The starting design is an 84-residue minibinder that sits with its first helix and several strands against SafC, a pilin outer membrane usher protein from Enterobacteriaceae. All structures and effects described here are computed, and none has been confirmed by experiment.

Target sequence: MRVVPTEGAVVEAKFHTRIGARALMTLKREDGSAIPFGAQVIVNGQDGSADLVDTDSQVYLTGLADKGELTVKWGAQQCRVNYHLPAHKGIASLYQMSGLCR

Starting binder sequence: SKTHSVTDKNGEEFTITYRPSPDRLALIYSFVEGTKKAFRSKGMTAVLAQPRLNGNILTINVFYIDKKGKEQELEFSVSLDELN

A model of the two together, with the target as the first chain:
Amino acid sequence: MRVVPTEGAVVEAKFHTRIGARALMTLKREDGSAIPFGAQVIVNGQDGSADLVDTDSQVYLTGLADKGELTVKWGAQQCRVNYHLPAHKGIASLYQMSGLCR
Amino acid sequence: SKTHSVTDKNGEEFTITYRPSPDRLALIYSFVEGTKKAFRSKGMTAVLAQPRLNGNILTINVFYIDKKGKEQELEFSVSLDELN
């Protein structure tokens, strides 16, 4: 991986190009509670990096098939999301959607 | 605290202020929050900074509206080891 910084620590940028759709997904648990910052989201069937949940329970996912399953982990907790991509993309050519994690 | 700078394709520089930490999640949290603040301080709005981790390499995808009202994105990566 290679990162090219302009100042501070020198970091090598590494581009992992995944074939598939891009989405911003808001995750919720069955009880309506938020999934915490830094929860790891793993798209089942993909190797490599774990996408991390931001403070708004939102995660940026790439390489998505039209439907699939995610595993979400934090601490000793985990849950699963089954998703279908919506018919239309949202702003910035990203799918914007919700996922119920149970 | 420490700083890290990134430059977009148009030469705009964003200086990210963050707090080093031996706790990986605390470091990532501080860096993500610092990233959002850096973009907002340059007049960008609707700023999202989405982290992805592969080993020690943290990748941030930033989505924002620039000062001209255009939707933009920037992707960059850093080594967590080099942030501390």

On the binder's third strand, Pro51 and Leu53 form backbone hydrogen bonds with target Leu52 and Ala50. Helix residues Ile28, Tyr29 and Val32 gather around target Phe37, while binder Gln50, Asn61 and Phe63 meet target Tyr60. Salt bridges join binder Lys36 to target Asp54 and binder Glu73 to target Arg22.

Round 1 applies p.Lys36Arg/p.Gln50Asn to the starting design, and the predicted effect is negative. In a shifted pose, the arginine keeps the salt bridge to target Asp54 but loses the hydrogen bond to target Thr55. The shorter asparagine still touches target Tyr60 but no longer reaches target Leu24 or Asp54. Either mutation could be responsible.

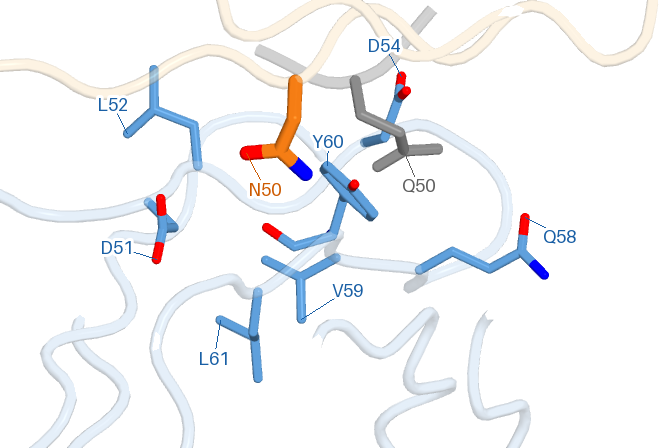
The p.Gln50Asn site, with the old side chain gray, the new one orange, and target residues including Asp54 and Tyr60 blue. Only one of the repeated predictions is pictured each time, with dashes for its possible hydrogen bonds; the text follows the consensus of the predictions, so the two can differ.

Round 2 tries p.Gln50Leu, whose positive predicted effect makes it the running best. Leucine stays against target Tyr60, leaves target Leu24 and touches target Asp54 without the former hydrogen bond. The pose shifts, separating that aspartate from both the attracting binder Lys36 and the repelling binder Glu33. A compact nonpolar side chain may suit this spot beside an aromatic ring.

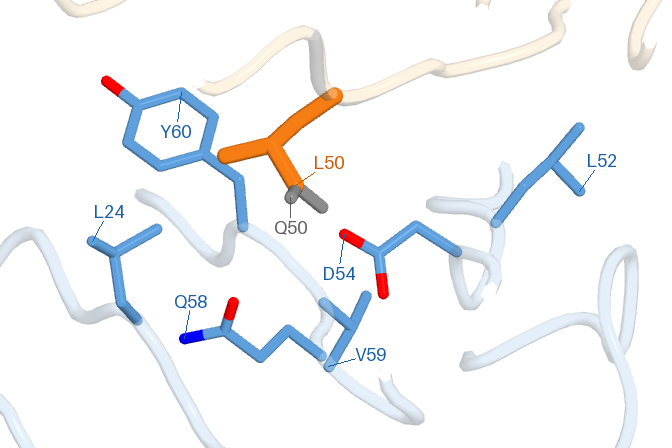
The p.Gln50Leu site with target Leu24, Asp54, Gln58 and Tyr60.

In round 3, p.Phe63Tyr has a strongly negative predicted effect. The fourth-strand phenylalanine lies against target Tyr60 and Leu94, whereas the tyrosine variant cannot be placed reliably. Burying a hydroxyl there may be costly, though no dependable contacts show this.

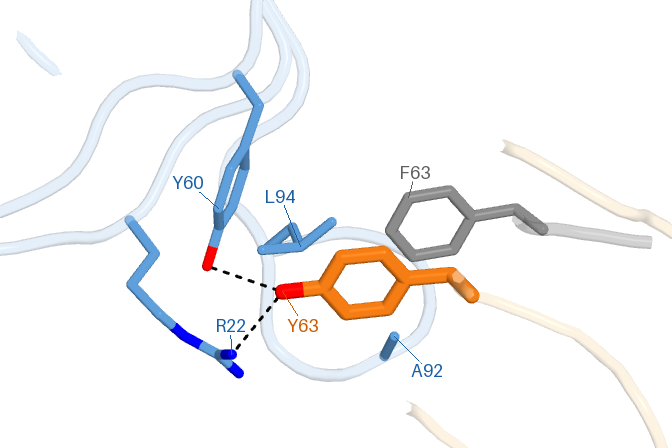
The p.Phe63Tyr site with target Arg22, Tyr60, Ala92 and Leu94.

Round 4 brings p.Glu73Gln; the predicted effect is positive and the mutation is kept. On the fifth strand, the salt bridge to target Arg22 gives way to hydrogen bonds with target Arg22 and Tyr60. An amide can both donate and accept hydrogen bonds, which may help here. The pose also shifts, bringing binder Arg52 to target Ser49 and Thr62.

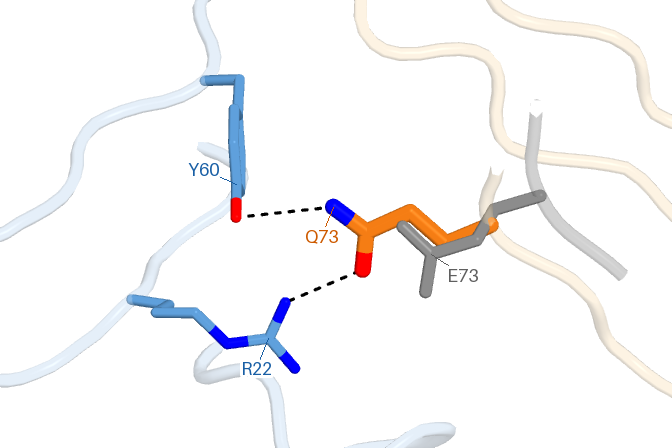
The p.Glu73Gln site with target Arg22 and Tyr60.

For p.Pro51Leu/p.Phe63Met in round 5, the predicted effect is strongly negative. The leucine preserves the backbone bond to target Leu52 and adds contact with target Phe37 and Asp54. The methionine holds only target Tyr60, where phenylalanine also covers target Leu24 and Leu94. That lost coverage or the accompanying pose shift could explain the drop.

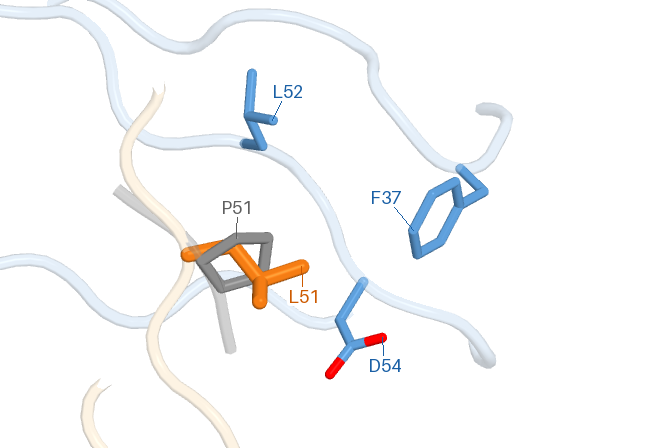
The p.Pro51Leu site with target Phe37, Leu52 and Asp54.

Round 6 tests p.Tyr29Lys/p.Glu71Phe, with a positive predicted effect, and both join the running best. The lysine retains tyrosine's contact with target Phe37 but not with target Thr55. On the fifth strand, phenylalanine exchanges a hydrogen bond to the backbone of target Ala92 for packing against target Ile91 and Ala92. A ring plausibly suits this nonpolar loop, although its contribution is not isolated.

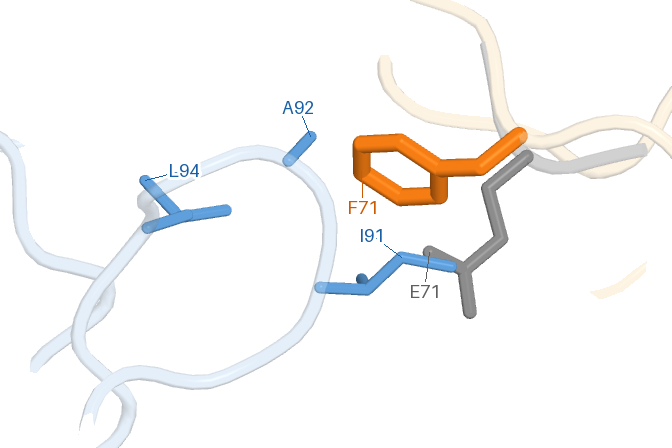
The p.Glu71Phe site with target Ile91, Ala92 and Leu94.

Round 7, p.Glu33Phe/p.Asn61Gly, has a large negative predicted effect. Binder Glu33 only grazes target Thr55 and binder Asn61 rests on target Tyr60; neither replacement keeps a consistent contact. The pose shifts, and binder Gln73 loses its bond to target Tyr60. Glycine may also loosen the fourth strand.

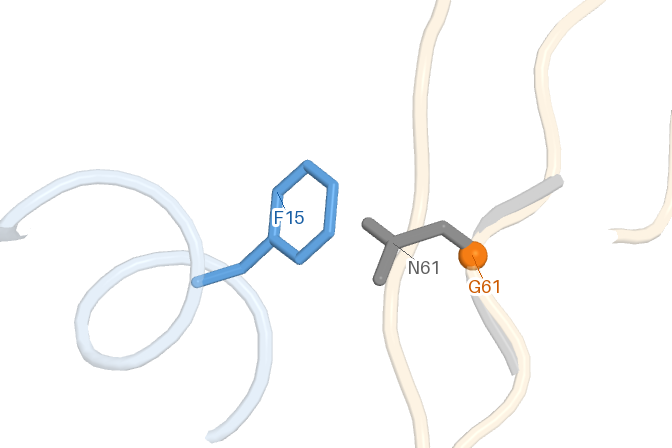
The p.Asn61Gly site with target Phe15, the old binder overlaid on the new pose.

The predicted effect of p.Leu48Phe/p.Leu50Met in round 8 is strongly negative. Where binder Leu48 merely brushes the surface, phenylalanine spreads over target Leu24, Asp54, Gln58, Val59 and Tyr60. It takes over the patch held by binder Leu50, and the methionine ends up at target Leu52 in a different pose. The larger side chains may be competing for room.

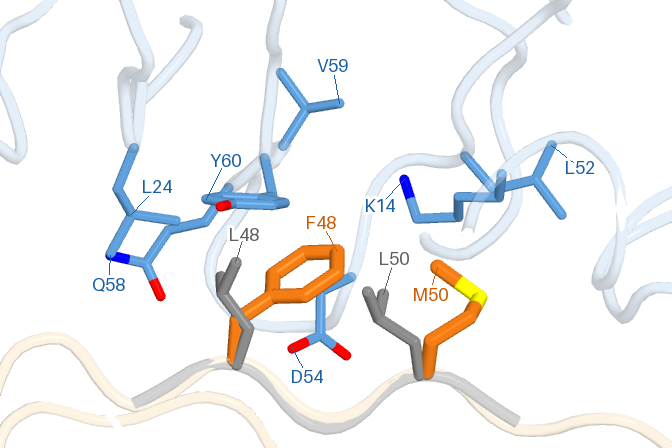
The p.Leu48Phe/p.Leu50Met sites with target Leu24, Leu52, Asp54 and Tyr60, the old binder overlaid on the new pose.

Round 9 introduces p.Pro51Tyr, and the predicted effect is strongly negative. The tyrosine reaches target Phe37, but the binder docks differently, without proline's packing and backbone bond to target Leu52. The bulky ring appears incompatible with the strand pairing.

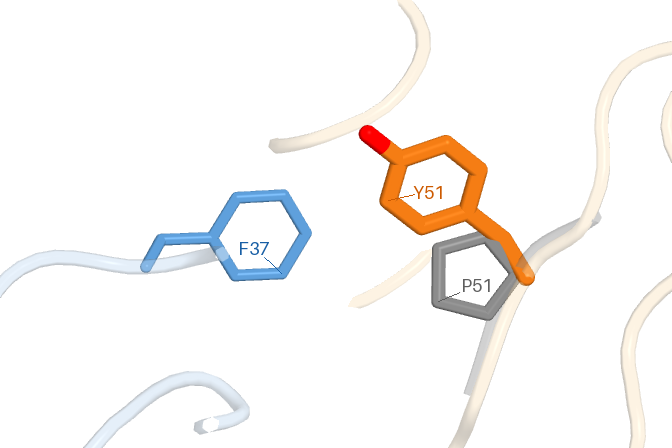
The p.Pro51Tyr site with target Phe37, the old binder overlaid on the new pose.

In round 10, p.Lys36Arg/p.Ala49Tyr gives a large negative predicted effect. The original lysine and alanine only skim target Thr55 and Asp54, respectively. The variant has no reliable placement, so its contacts cannot explain the result.

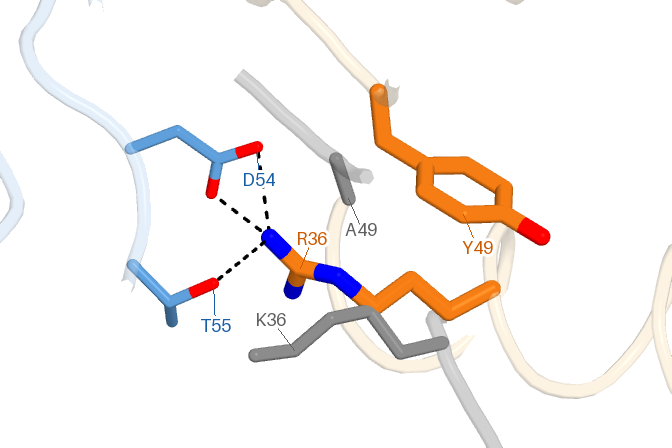
The p.Lys36Arg/p.Ala49Tyr sites with target Asp54 and Thr55.

Round 11 makes p.Arg52Leu, with a strongly negative predicted effect. The third-strand arginine lies along target Ser49, forms a salt bridge with target Asp51 and hydrogen-bonds to target Thr62. Leucine keeps none of this and the pose shifts, suggesting that this polar patch helps position the binder.

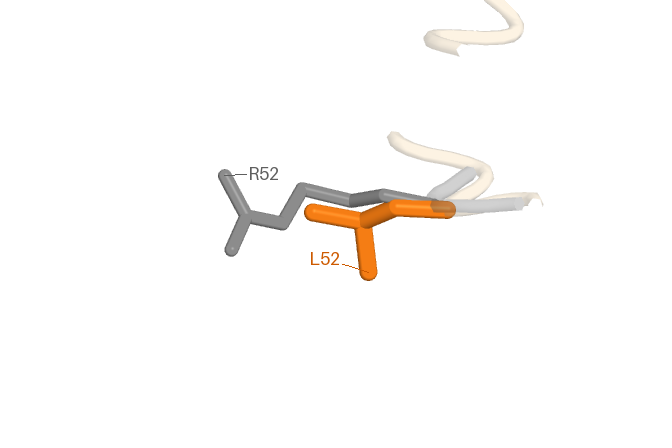
The p.Arg52Leu site, the old binder overlaid on the new pose, with no target residue close enough to draw.

With p.Leu53Phe/p.Phe71Ala in round 12, the predicted effect is strongly negative. The new phenylalanine maintains the backbone bond to target Ala50 and the contact with target Leu52. The alanine, however, lets go of target Ile91 and Ala92. Uncovering that loop seems the likelier cause, but the pair leaves this open.

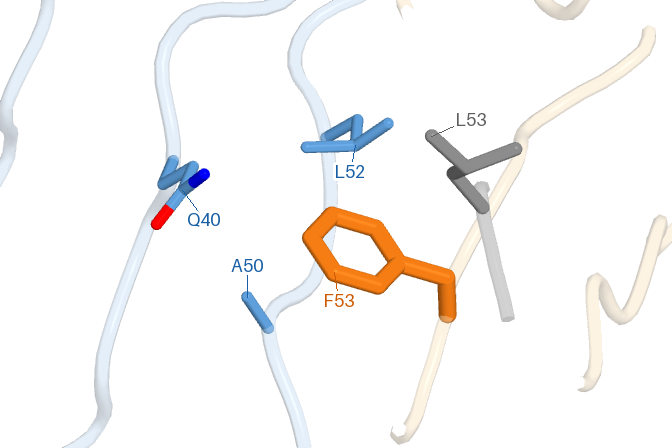
The p.Leu53Phe site with target Gln40, Ala50 and Leu52.

Round 13 tries p.Ala49Leu, which has a large negative predicted effect. Alanine makes only glancing contact with target Asp54, yet leucine leaves the binder's placement uncertain. Together with the earlier tyrosine, this suggests that the third strand has little room here.

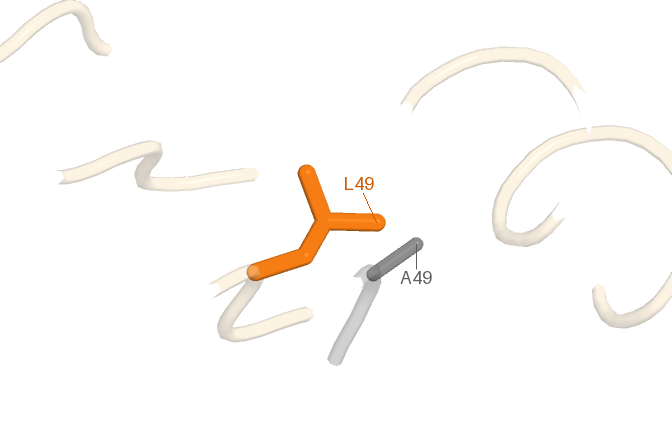
The p.Ala49Leu site, with no target residue close enough to draw.

In round 14, p.Ala38Ser/p.Asn61Phe has a positive predicted effect, and both carry forward. Helix position 38 has no lasting target contact before or after. Phenylalanine replaces asparagine against target Tyr60, where ring-to-ring packing is a plausible, though not isolated, source of the gain. Binder Glu33 gains a hydrogen bond to target Thr55 and binder Leu48 settles on target Leu24, while binder Gln73 loses its bond to target Tyr60.

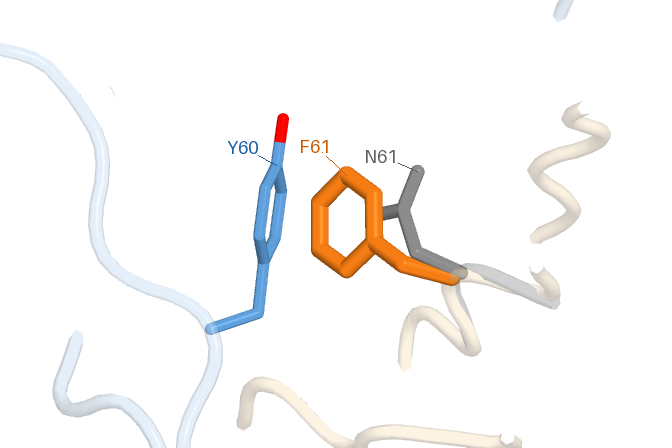
The p.Asn61Phe site with target Tyr60, the old binder overlaid on the new pose.

Round 15 tests p.Arg52Met, and the predicted effect is negative. Methionine still lies against target Ser49 and Asp51 and removes a positive charge near target Arg18, but forfeits the salt bridge and the bond to target Thr62. Considered alongside leucine, it suggests that both reach and polar bonding matter.

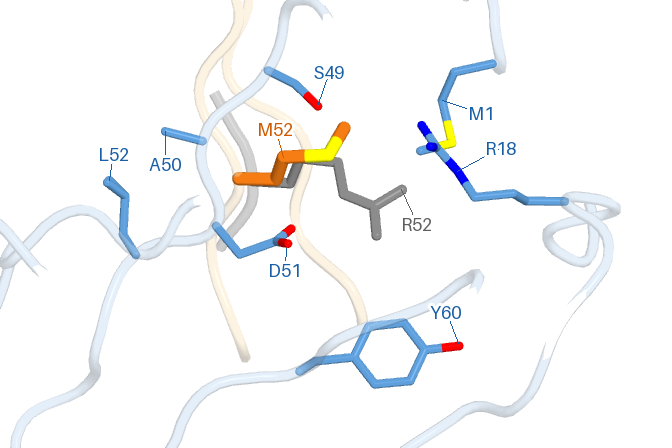
The p.Arg52Met site with target Arg18, Ser49 and Asp51.

For p.Asn54Asp in round 16, the predicted effect is essentially neutral, and the running best stands. Both side chains touch target Ser49 from the third strand, so the added charge seems to matter little.

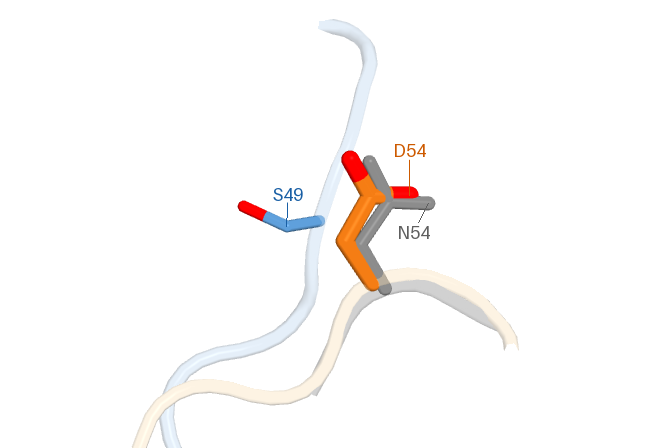
The p.Asn54Asp site with target Ser49.

Round 17 applies p.His4Asn/p.Leu25Tyr, with a negative predicted effect. On the first strand, asparagine gives up histidine's hydrogen bond to the backbone of target Gly8 and its contact with target Ala9. On the helix, tyrosine firms up a faint contact with target Gly38 and hydrogen-bonds to target Gln40. The pose shifts, and these gains apparently fail to compensate.

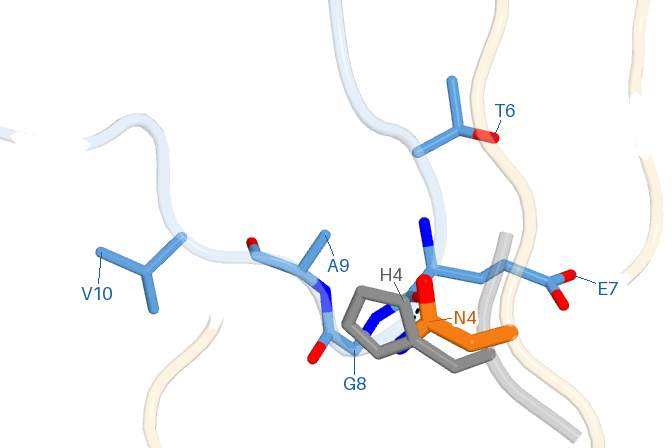
The p.His4Asn site with target Gly8, Ala9 and Val10.

In round 18, p.Gln73Glu has a roughly neutral predicted effect and is not kept. The hydrogen bond to target Arg22 becomes a salt bridge again. Glutamine's earlier advantage may have depended on its bond to target Tyr60, which the running best already lacks.

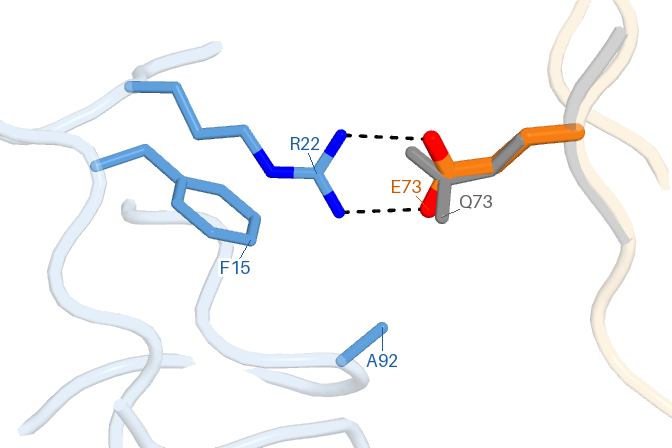
The p.Gln73Glu site with target Phe15, Arg22 and Ala92.

The overall best is the round 14 design, carrying p.Tyr29Lys/p.Ala38Ser/p.Gln50Leu/p.Asn61Phe/p.Glu71Phe/p.Glu73Gln. Relative to the start, the predicted effect is strongly positive, and the interface is modelled with confidence.

Final binder sequence: SKTHSVTDKNGEEFTITYRPSPDRLALIKSFVEGTKKSFRSKGMTAVLALPRLNGNILTIFVFYIDKKGKFQQLEFSVSLDELN

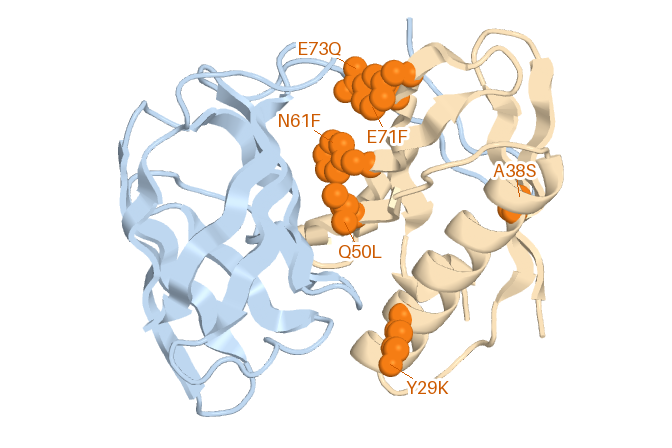
The whole final complex, with the target pale blue, the binder pale orange and the side chains that differ from the start as orange spheres.

Against SafC, the predictions favor a third strand that pairs with target Ala50 and Leu52 through binder Pro51 and Leu53, with Arg52 between them reaching target Asp51 and Thr62. They also favor nonpolar cover nearby: binder Leu50, Phe61 and Phe63 around target Tyr60, binder Phe71 on target Ile91 and Ala92, and binder Ile28 and Val32 on target Phe37. Binder positions 54 and 73 accept either an amide or an acid in the final setting. The changes to avoid are added bulk at binder positions 49 and 51, a hydroxyl at 63 and a nonpolar replacement at 52. Paired mutations argue, less directly, against enlarging position 48, trimming 61 or 71, or giving up binder His4.